Mutations in a minibinder against a Bacillaceae IDEAL domain-containing protein

The target was an IDEAL domain-containing protein from Bacillaceae, possibly one domain of it.

Target sequence: MTVNHGGSLGMNYFLSYINLILVSRNCSLKQARDLTMELFFKNNIDQYGKETYERFMEAYRELEQKEV

Starting binder sequence: MLRALREFFRNALRYIEEDRPIPPEDLEEIRRVERRIIREVVRELAGRVGPEEAERIRRLGERGLRRIERAYRRYARAAAQ

This is the structural model for those sequences.
Amino acid sequence: MTVNHGGSLGMNYFLSYINLILVSRNCSLKQARDLTMELFFKNNIDQYGKETYERFMEAYRELEQKEV
Amino acid sequence: MLRALREFFRNALRYIEEDRPIPPEDLEEIRRVERRIIREVVRELAGRVGPEEAERIRRLGERGLRRIERAYRRYARAAAQ
Repeated sequence: MTVNHGGSLGMNYFLSYINLILVSRNCSLKQARDLTMELFFKNNIDQYGKETYERFMEAYRELEQKEV
Repeated sequence: MLRALREFFRNALRYIEEDRPIPPEDLEEIRRVERRIIREVVRELAGRVGPEEAERIRRLGERGLRRIERAYRRYARAAAQ
């Protein structure tokens, strides 16, 4: 059995993660982004690899579009 | 509120169960961050509702965290093979 080489967290993970912060806190989407950068990524876009950060940013941008 | 928590646990488990290998040191740190954040979220959500709903939120949170931890342990064992 081959191992999947996609070793990163995906967009849906971060969509639900960010939404969870939004519903549990009285904060803006930008505040949720900043909190995630500080706590999850330790202010380092390479903390868990470039792909994981890219999936996080895709999730953030999708939520940003829905705020319009 | 329960919907958001259920959705997060679903997505967290889906990534682990889809055989997406995450480096072991990253996995340990992600688990620590998830545990911390989820406990804070559960506390905040439970404080907004009556006692019956608060109980359901706490139980969902604890069950979800245990499922994630079990899945992470299975993943870590497989990656160490």

All structures and binding outcomes here were predicted by computer, and none was measured.

1. The first design carried E40F, in the binder's second helix, where Glu40 had formed a salt bridge with target Arg25. The resulting complex was predicted to be looser than with the starting design, which remained the best design so far. Phe40 still lay against Arg25, but a neutral ring cannot pair charges, which may explain the decline. Binder Asn11 also lost its hydrogen bond to target Ser16.

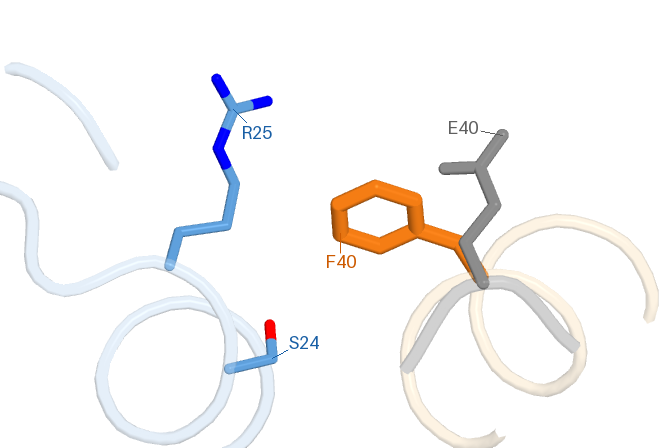
E40F with target Ser24 and Arg25, showing the old side chain in gray, the new one in orange and target residues in blue. In every panel, a dashed line is a polar contact in that particular model; some don't hold up in repeat predictions, and the text doesn't count them.

2. R14V and I30R came together. In the binder's first helix, Arg14 had grazed target Asn12; in the second, Ile30 had rested against target Leu9, Phe40 and Tyr48. The variant was predicted to be a much weaker binder than the best design so far and was dropped. The binder shifted on the target: Val14 met Leu9, while Arg30 kept only the two aromatic partners. A charge in this nonpolar patch was plausibly costly, though neither mutation was tested alone.

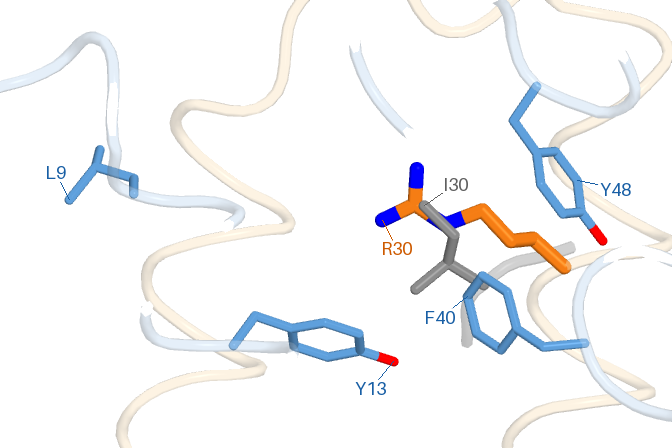
I30R with target Leu9, Tyr13, Phe40 and Tyr48.

3. This design combined Y15H and D19F. Tyr15, in the binder's first helix, had touched target Leu9 and Tyr13, while Asp19, in the following loop, had no consistent partner. Checked in silico, the pair looked like a downgrade and was not kept. His15 contacted Asn12 and Tyr13, and Phe19 took over Leu9 and Tyr13. The loop's new ring may have been a poor substitute for the tyrosine, but the two effects could not be separated.

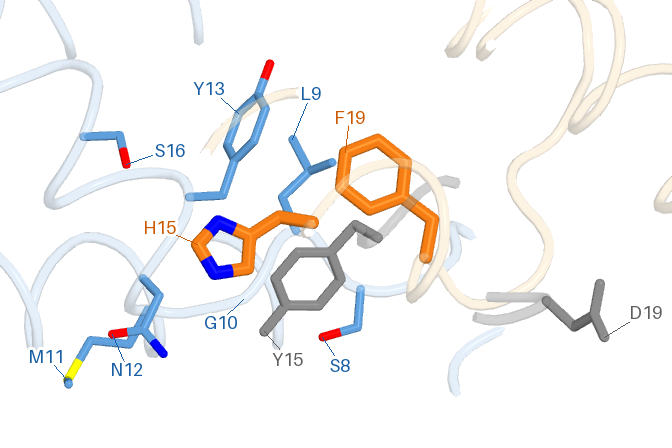
Y15H and D19F with nearby target residues, including Leu9, Asn12 and Tyr13.

4. F8M and Y15P both changed the binder's first helix. Phe8 had nestled among target Tyr13, Ser16, Tyr17 and Leu20, and Tyr15 had covered Leu9 and Tyr13. The computed binding call was a large loss, and the pair was discarded. The binder could not be placed reliably on the target, so its new contacts were unknown. Methionine lacks phenylalanine's flat face and proline disrupts helices, so either could have contributed.

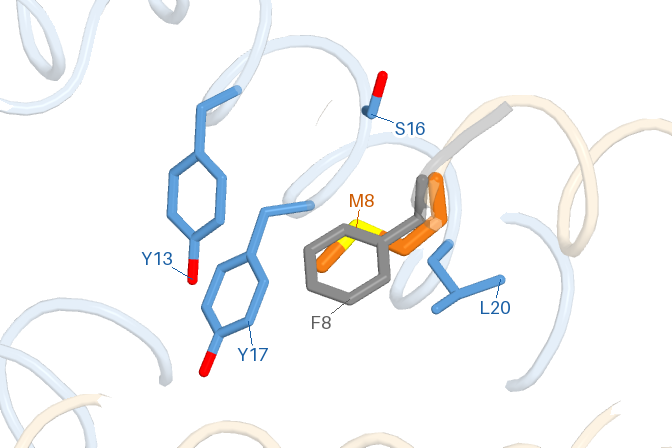
F8M with target Tyr13, Ser16, Tyr17 and Leu20.

5. I22D changed the loop between the binder's first two helices, where Ile22 had touched target Leu9. This form was predicted to perform on a par with the best design so far and was not carried forward. Asp22 left Leu9 and only brushed target Tyr48. The original nonpolar contact apparently contributed little.

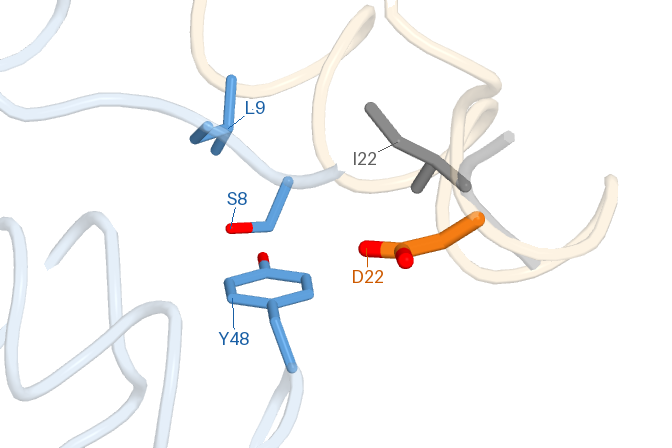
I22D with target Ser8, Leu9 and Tyr48.

6. E44R and L45M altered neighbors in the binder's second helix. Glu44 had lain against target Ser24, and Leu45 against Val23 and Ser24. The complex bearing both was predicted to be tighter, and this became the best design so far. Met45 kept the leucine's partners, while Arg44 reached both Ser24 and Arg25. That put two positive charges close together, and the salt bridge from binder Glu40 to Arg25 disappeared, as did binder Ile30's contact with target Phe40. Broader contact along the arginine may have outweighed these costs, but this design alone could not apportion credit.

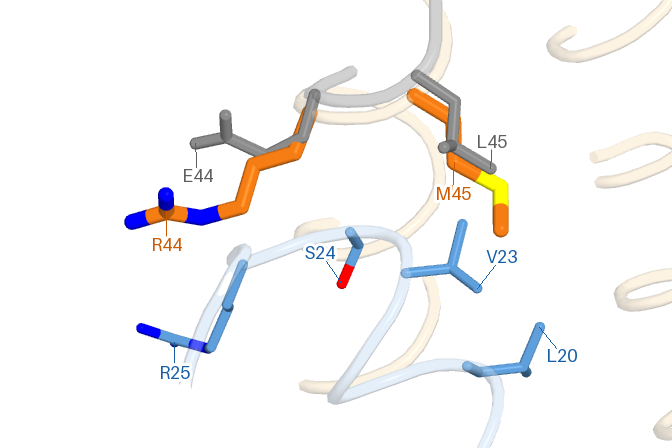
E44R and L45M with target Leu20, Val23, Ser24 and Arg25.

7. F8M was paired with Y15A in the binder's first helix. Phe8 had contacted target Tyr13, Ser16, Tyr17 and Leu20, and Tyr15 had spanned Leu9, Gly10 and Tyr13. Built from the best design so far, the variant was computed to bind far more weakly and was set aside. Again no dependable binding arrangement emerged. Alanine suits helices, so proline was not needed for such a decline. Losing one or both aromatic rings was the likely cause, although F8M was never isolated.

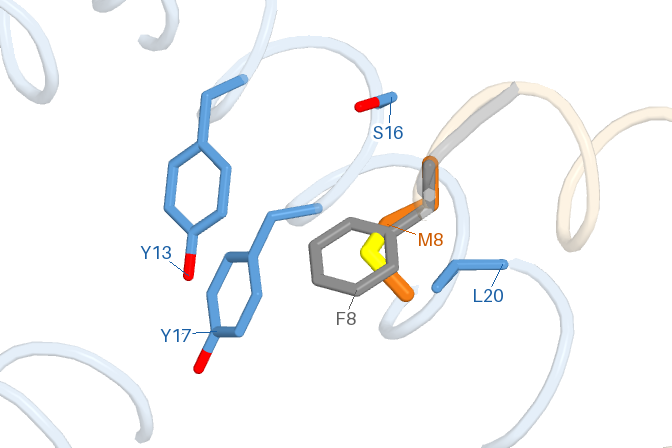
F8M, with the variant overlaid on the earlier design's pose, beside target Tyr13, Ser16, Tyr17 and Leu20.

8. R48Y replaced an arginine in the binder's second helix that had hydrogen-bonded to the backbone of target Val23 and Ser24. In silico it looked like a severe downgrade, and Arg48 stayed. The variant's position on the target was too uncertain to assign contacts. Arginine can donate several hydrogen bonds to the carbonyls exposed near the end of a helix, and a rigid tyrosine with one hydroxyl probably could not do the same.

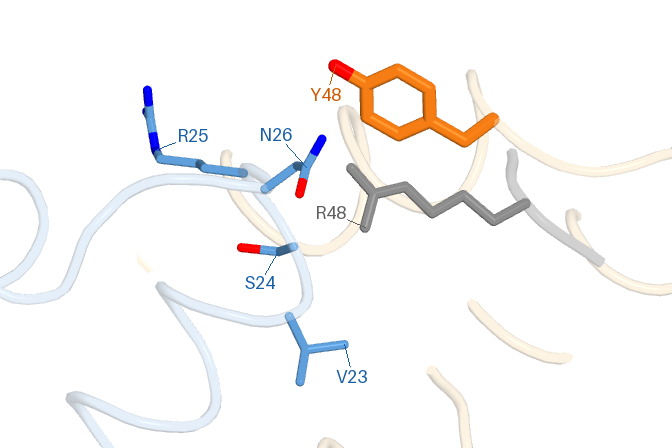
R48Y with target Val23, Ser24, Arg25 and Asn26.

9. V41H changed a residue in the binder's second helix that had sat against target Leu20 and Ser24. The predicted binding call was a loss, so Val41 was retained. His41 hydrogen-bonded to Ser24 and touched Ile21, but gave up Leu20. Binder Met45 moved from Val23 to Leu20, and binder Val33 lost target Phe40. The larger, polar ring seemed to disturb the fit more than its hydrogen bond could repay.

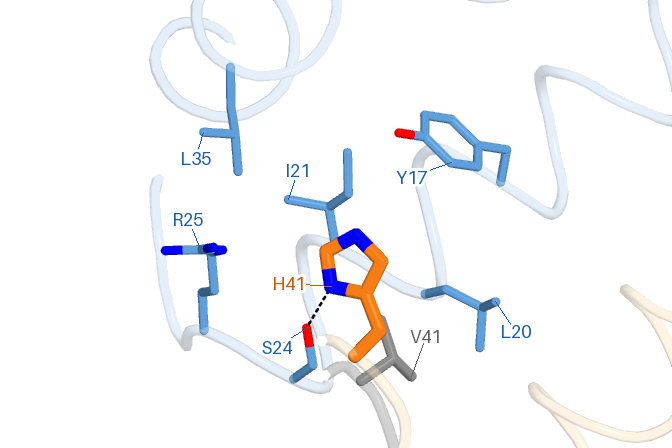
V41H with nearby target residues, including Leu20, Ile21 and Ser24.

10. I37F also lay in the binder's second helix, where Ile37 had contacted target Tyr17, Leu39 and Phe40. This form was predicted to perform better than the best design so far and replaced it. Phe37 kept Tyr17 and exchanged the other two partners for Leu20 and Ile21. Its broad ring probably filled this nonpolar surface more fully, enough to offset binder Val41 losing Ser24 and binder Met45 losing Val23.

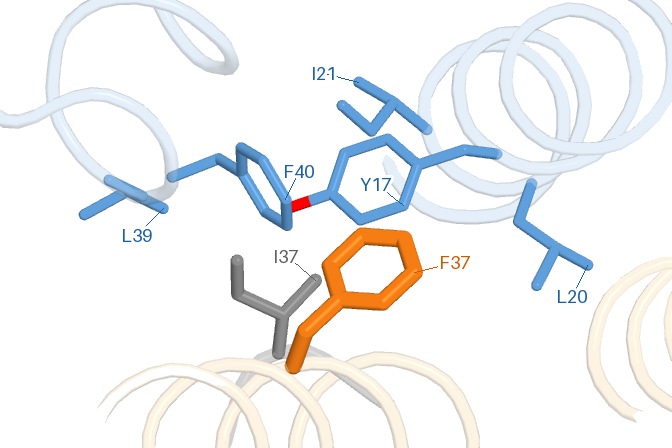
I37F with target Tyr17, Leu20, Ile21, Leu39 and Phe40.

11. F9L changed Phe9 in the binder's first helix, which had made no lasting contact with the target. The modelled complex was about as tight as with the best design so far, and the mutation was not kept. The leucine likewise stayed out of the interface, which probably explained the tolerance. Elsewhere, binder Val41 regained target Ser24, and binder Glu29 no longer rested against target Lys42.

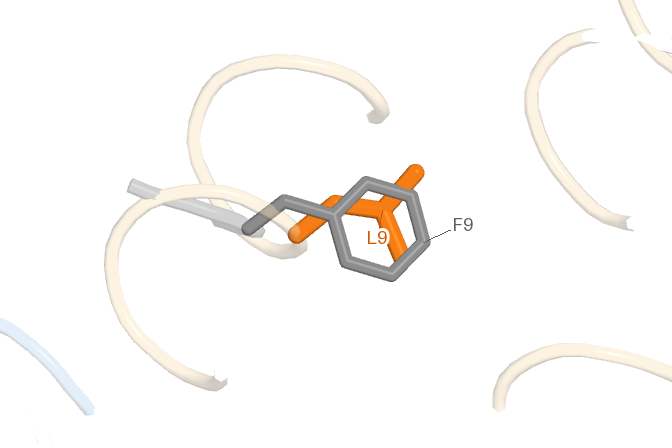
F9L, with no target residue close enough to be drawn.

12. R44K exchanged one basic residue for another in the binder's second helix, where Arg44 had lain against the similarly charged target Arg25. The variant was predicted to be neither stronger nor weaker than the best design so far, so arginine stayed. Lys44 kept both the contact and the charge, while binder Met1 and Met45 picked up target Val23. Either long, basic side chain appeared to serve.

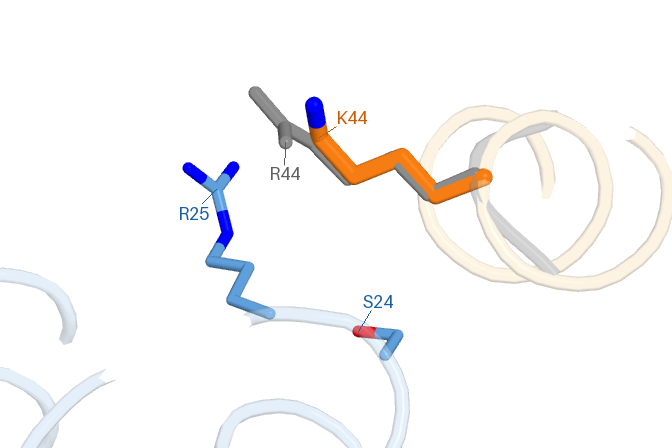
R44K with target Ser24 and Arg25.

13. A4Q lengthened a side chain near the start of the binder's first helix, where Ala4 had only skimmed target Asn19, Leu20 and Val23. Checked in silico, it looked like an upgrade and became the best design so far. Gln4 made firm contact with Val23. No hydrogen bond appeared for it, so the benefit probably came from reaching a nonpolar surface that alanine was too short to cover.

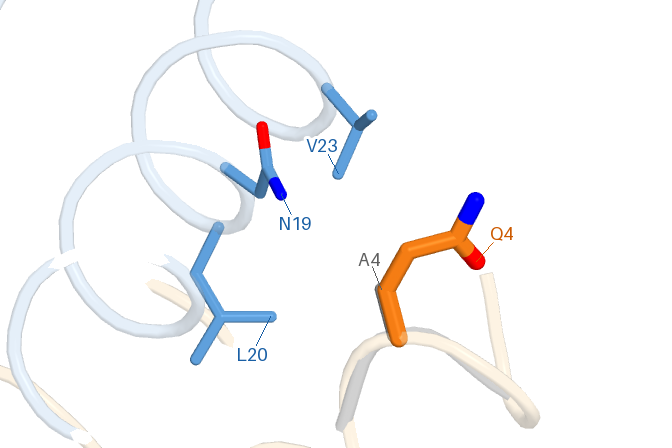
A4Q with target Asn19, Leu20 and Val23.

14. L5A shortened the adjacent binder residue, Leu5, which had pressed against target Leu20. The computed binding call was a large loss, and Leu5 was retained. Ala5 scarcely reached Leu20, probably leaving a gap in the nonpolar packing. Binder Met1 gained Val23, but the binder's loop residues Arg20, Pro21 and Pro23 lost target Tyr13, Glu51 and Tyr48, respectively, suggesting a wider change in fit.

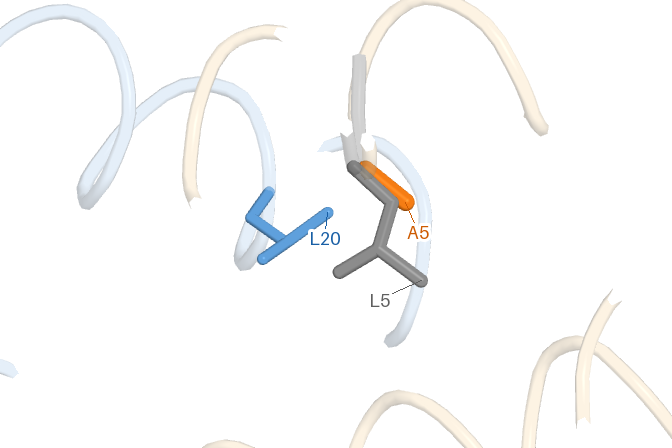
L5A with target Leu20.

15. A12R placed a long, charged side chain in the binder's first helix, where Ala12 had sat against target Tyr13. This form was predicted to perform worse than the best design so far and was dropped. Arg12 still touched Tyr13, but binder Tyr15 no longer did. Binder Asn11 also lost its hydrogen bond to target Ser16, and binder Glu18 lost target Leu9. The extra bulk likely crowded a closely fitting part of the helix.

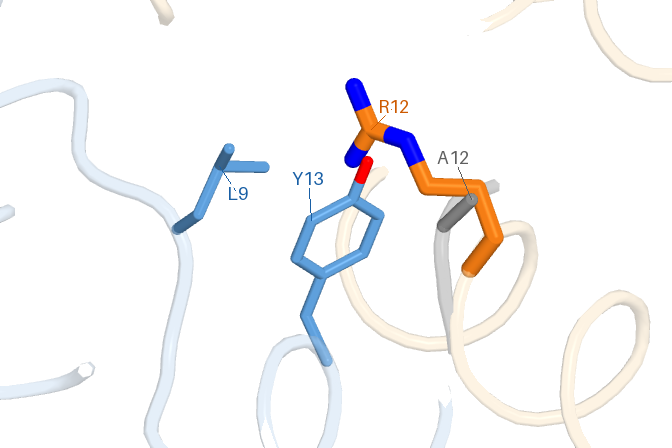
A12R with target Leu9 and Tyr13.

16. R44W changed the arginine in the binder's second helix that had contacted target Ser24 and Arg25. The complex was expected to be looser than with the best design so far, so Arg44 remained. Trp44 kept both partners and removed the like-charge pairing, while binder Arg20 and Pro23 lost target Tyr13 and Tyr48. The local contacts did not explain the decline, though a stiff, bulky ring may fit less readily than arginine or lysine.

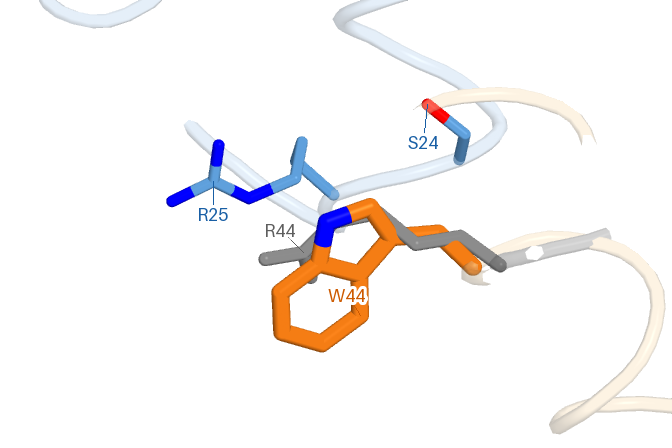
R44W with target Ser24 and Arg25.

17. V41L and R44Q came together in the binder's second helix. Val41 had touched target Leu20, and Arg44 had touched Ser24 and Arg25. The variant was predicted to bind much more weakly than the best design so far and was discarded. Leu41 added Ser24, but Gln44 made only slight contact with Ser24 and Arg25. Binder Glu18, Arg20 and Pro21 also lost target contacts. Crowding at position 41, shorter reach at 44, or both could have been responsible.

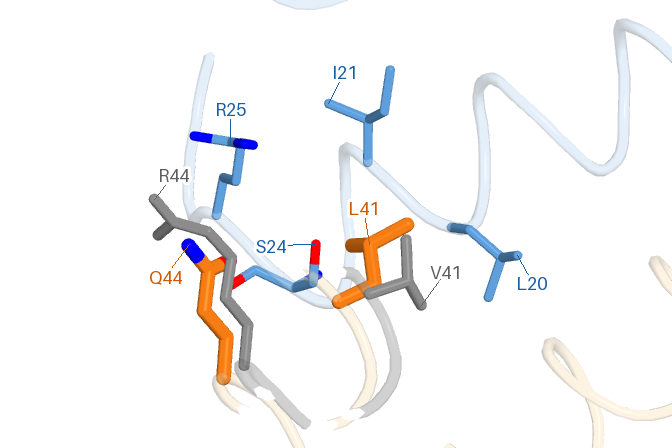
V41L and R44Q with target Leu20, Ile21, Ser24 and Arg25.

18. M45L restored the original residue in the binder's second helix, where Met45 had contacted target Ser24. In silico it looked like a wash, and Met45 stayed. Leu45 touched both Val23 and Ser24. The two side chains seemed interchangeable, suggesting that E44R had supplied the predicted gain in design 6, although the binder had since changed elsewhere.

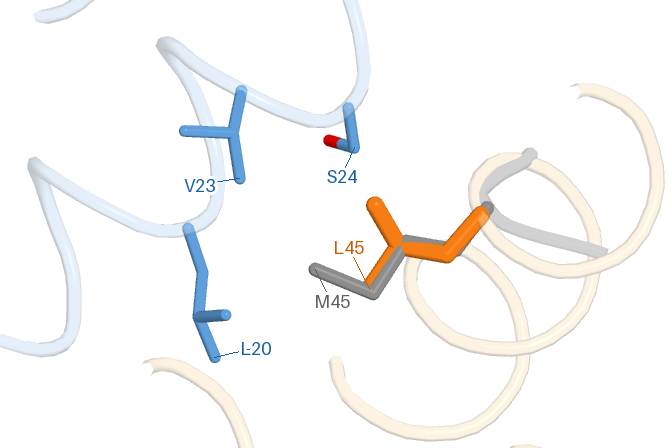
M45L with target Leu20, Val23 and Ser24.

19. R20F changed a binder loop residue that had leaned on target Tyr13. The predicted binding call was no change, and the mutation was not adopted. The new phenylalanine found no stable partner. Binder Ile22 replaced Pro23 against target Tyr48, and binder Ile30 regained target Phe40. The arginine's contact was apparently dispensable, or these adjustments compensated for it.

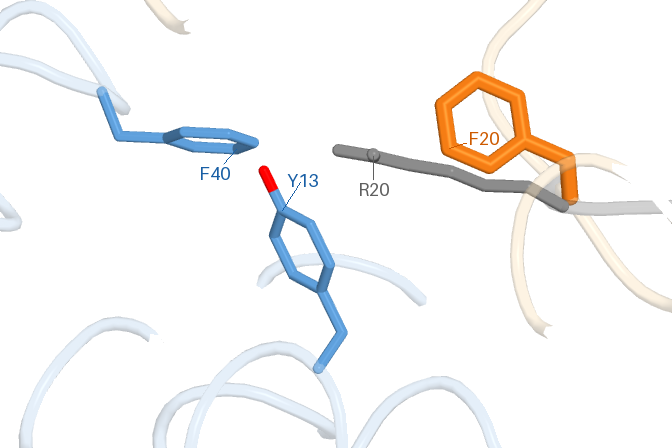
R20F with target Tyr13 and Phe40.

The best design overall was design 13, carrying A4Q, I37F, E44R and L45M. Its interface was modelled with confidence, and it was predicted to bind far better than the starting design.

Final binder sequence: MLRQLREFFRNALRYIEEDRPIPPEDLEEIRRVERRFIREVVRRMAGRVGPEEAERIRRLGERGLRRIERAYRRYARAAAQ

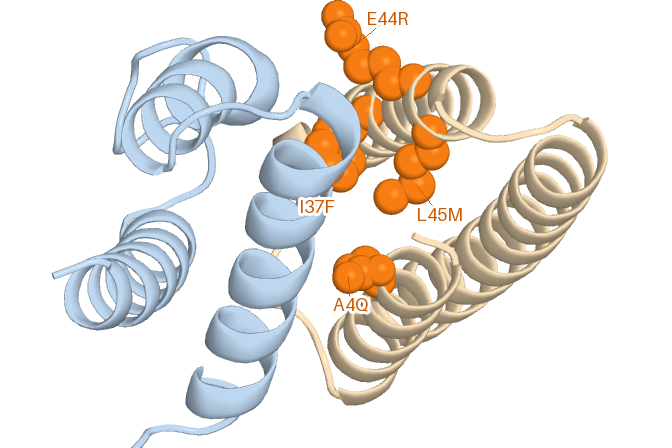
The whole final complex, with the target in pale blue, the binder in pale orange and side chains that differ from the start as orange spheres.

The predictions favored close, mostly nonpolar coverage of the target helix running through Tyr13, Tyr17, Leu20, Ile21 and Val23. On the binder, that meant leucine at 5, phenylalanine at 37, the reach of glutamine at 4, a small alanine at 12 and a compact valine at 41. Keeping Phe8 and Tyr15 aromatic and Ile30 nonpolar was also favored, though that evidence came only from paired mutations.

Around target Val23, Ser24 and Arg25, the predictions favored binder Arg48 for backbone hydrogen bonding and a long, flexible arginine or lysine at 44, despite the neighboring positive charge. Methionine and leucine served equally at binder position 45, and positions 9, 20 and 22 tolerated the substitutions tried. The changes to avoid, by these predictions, were shrinking binder Leu5, placing bulky polar residues at 12 or 41, and replacing Glu40, Arg44 or Arg48 with aromatic rings.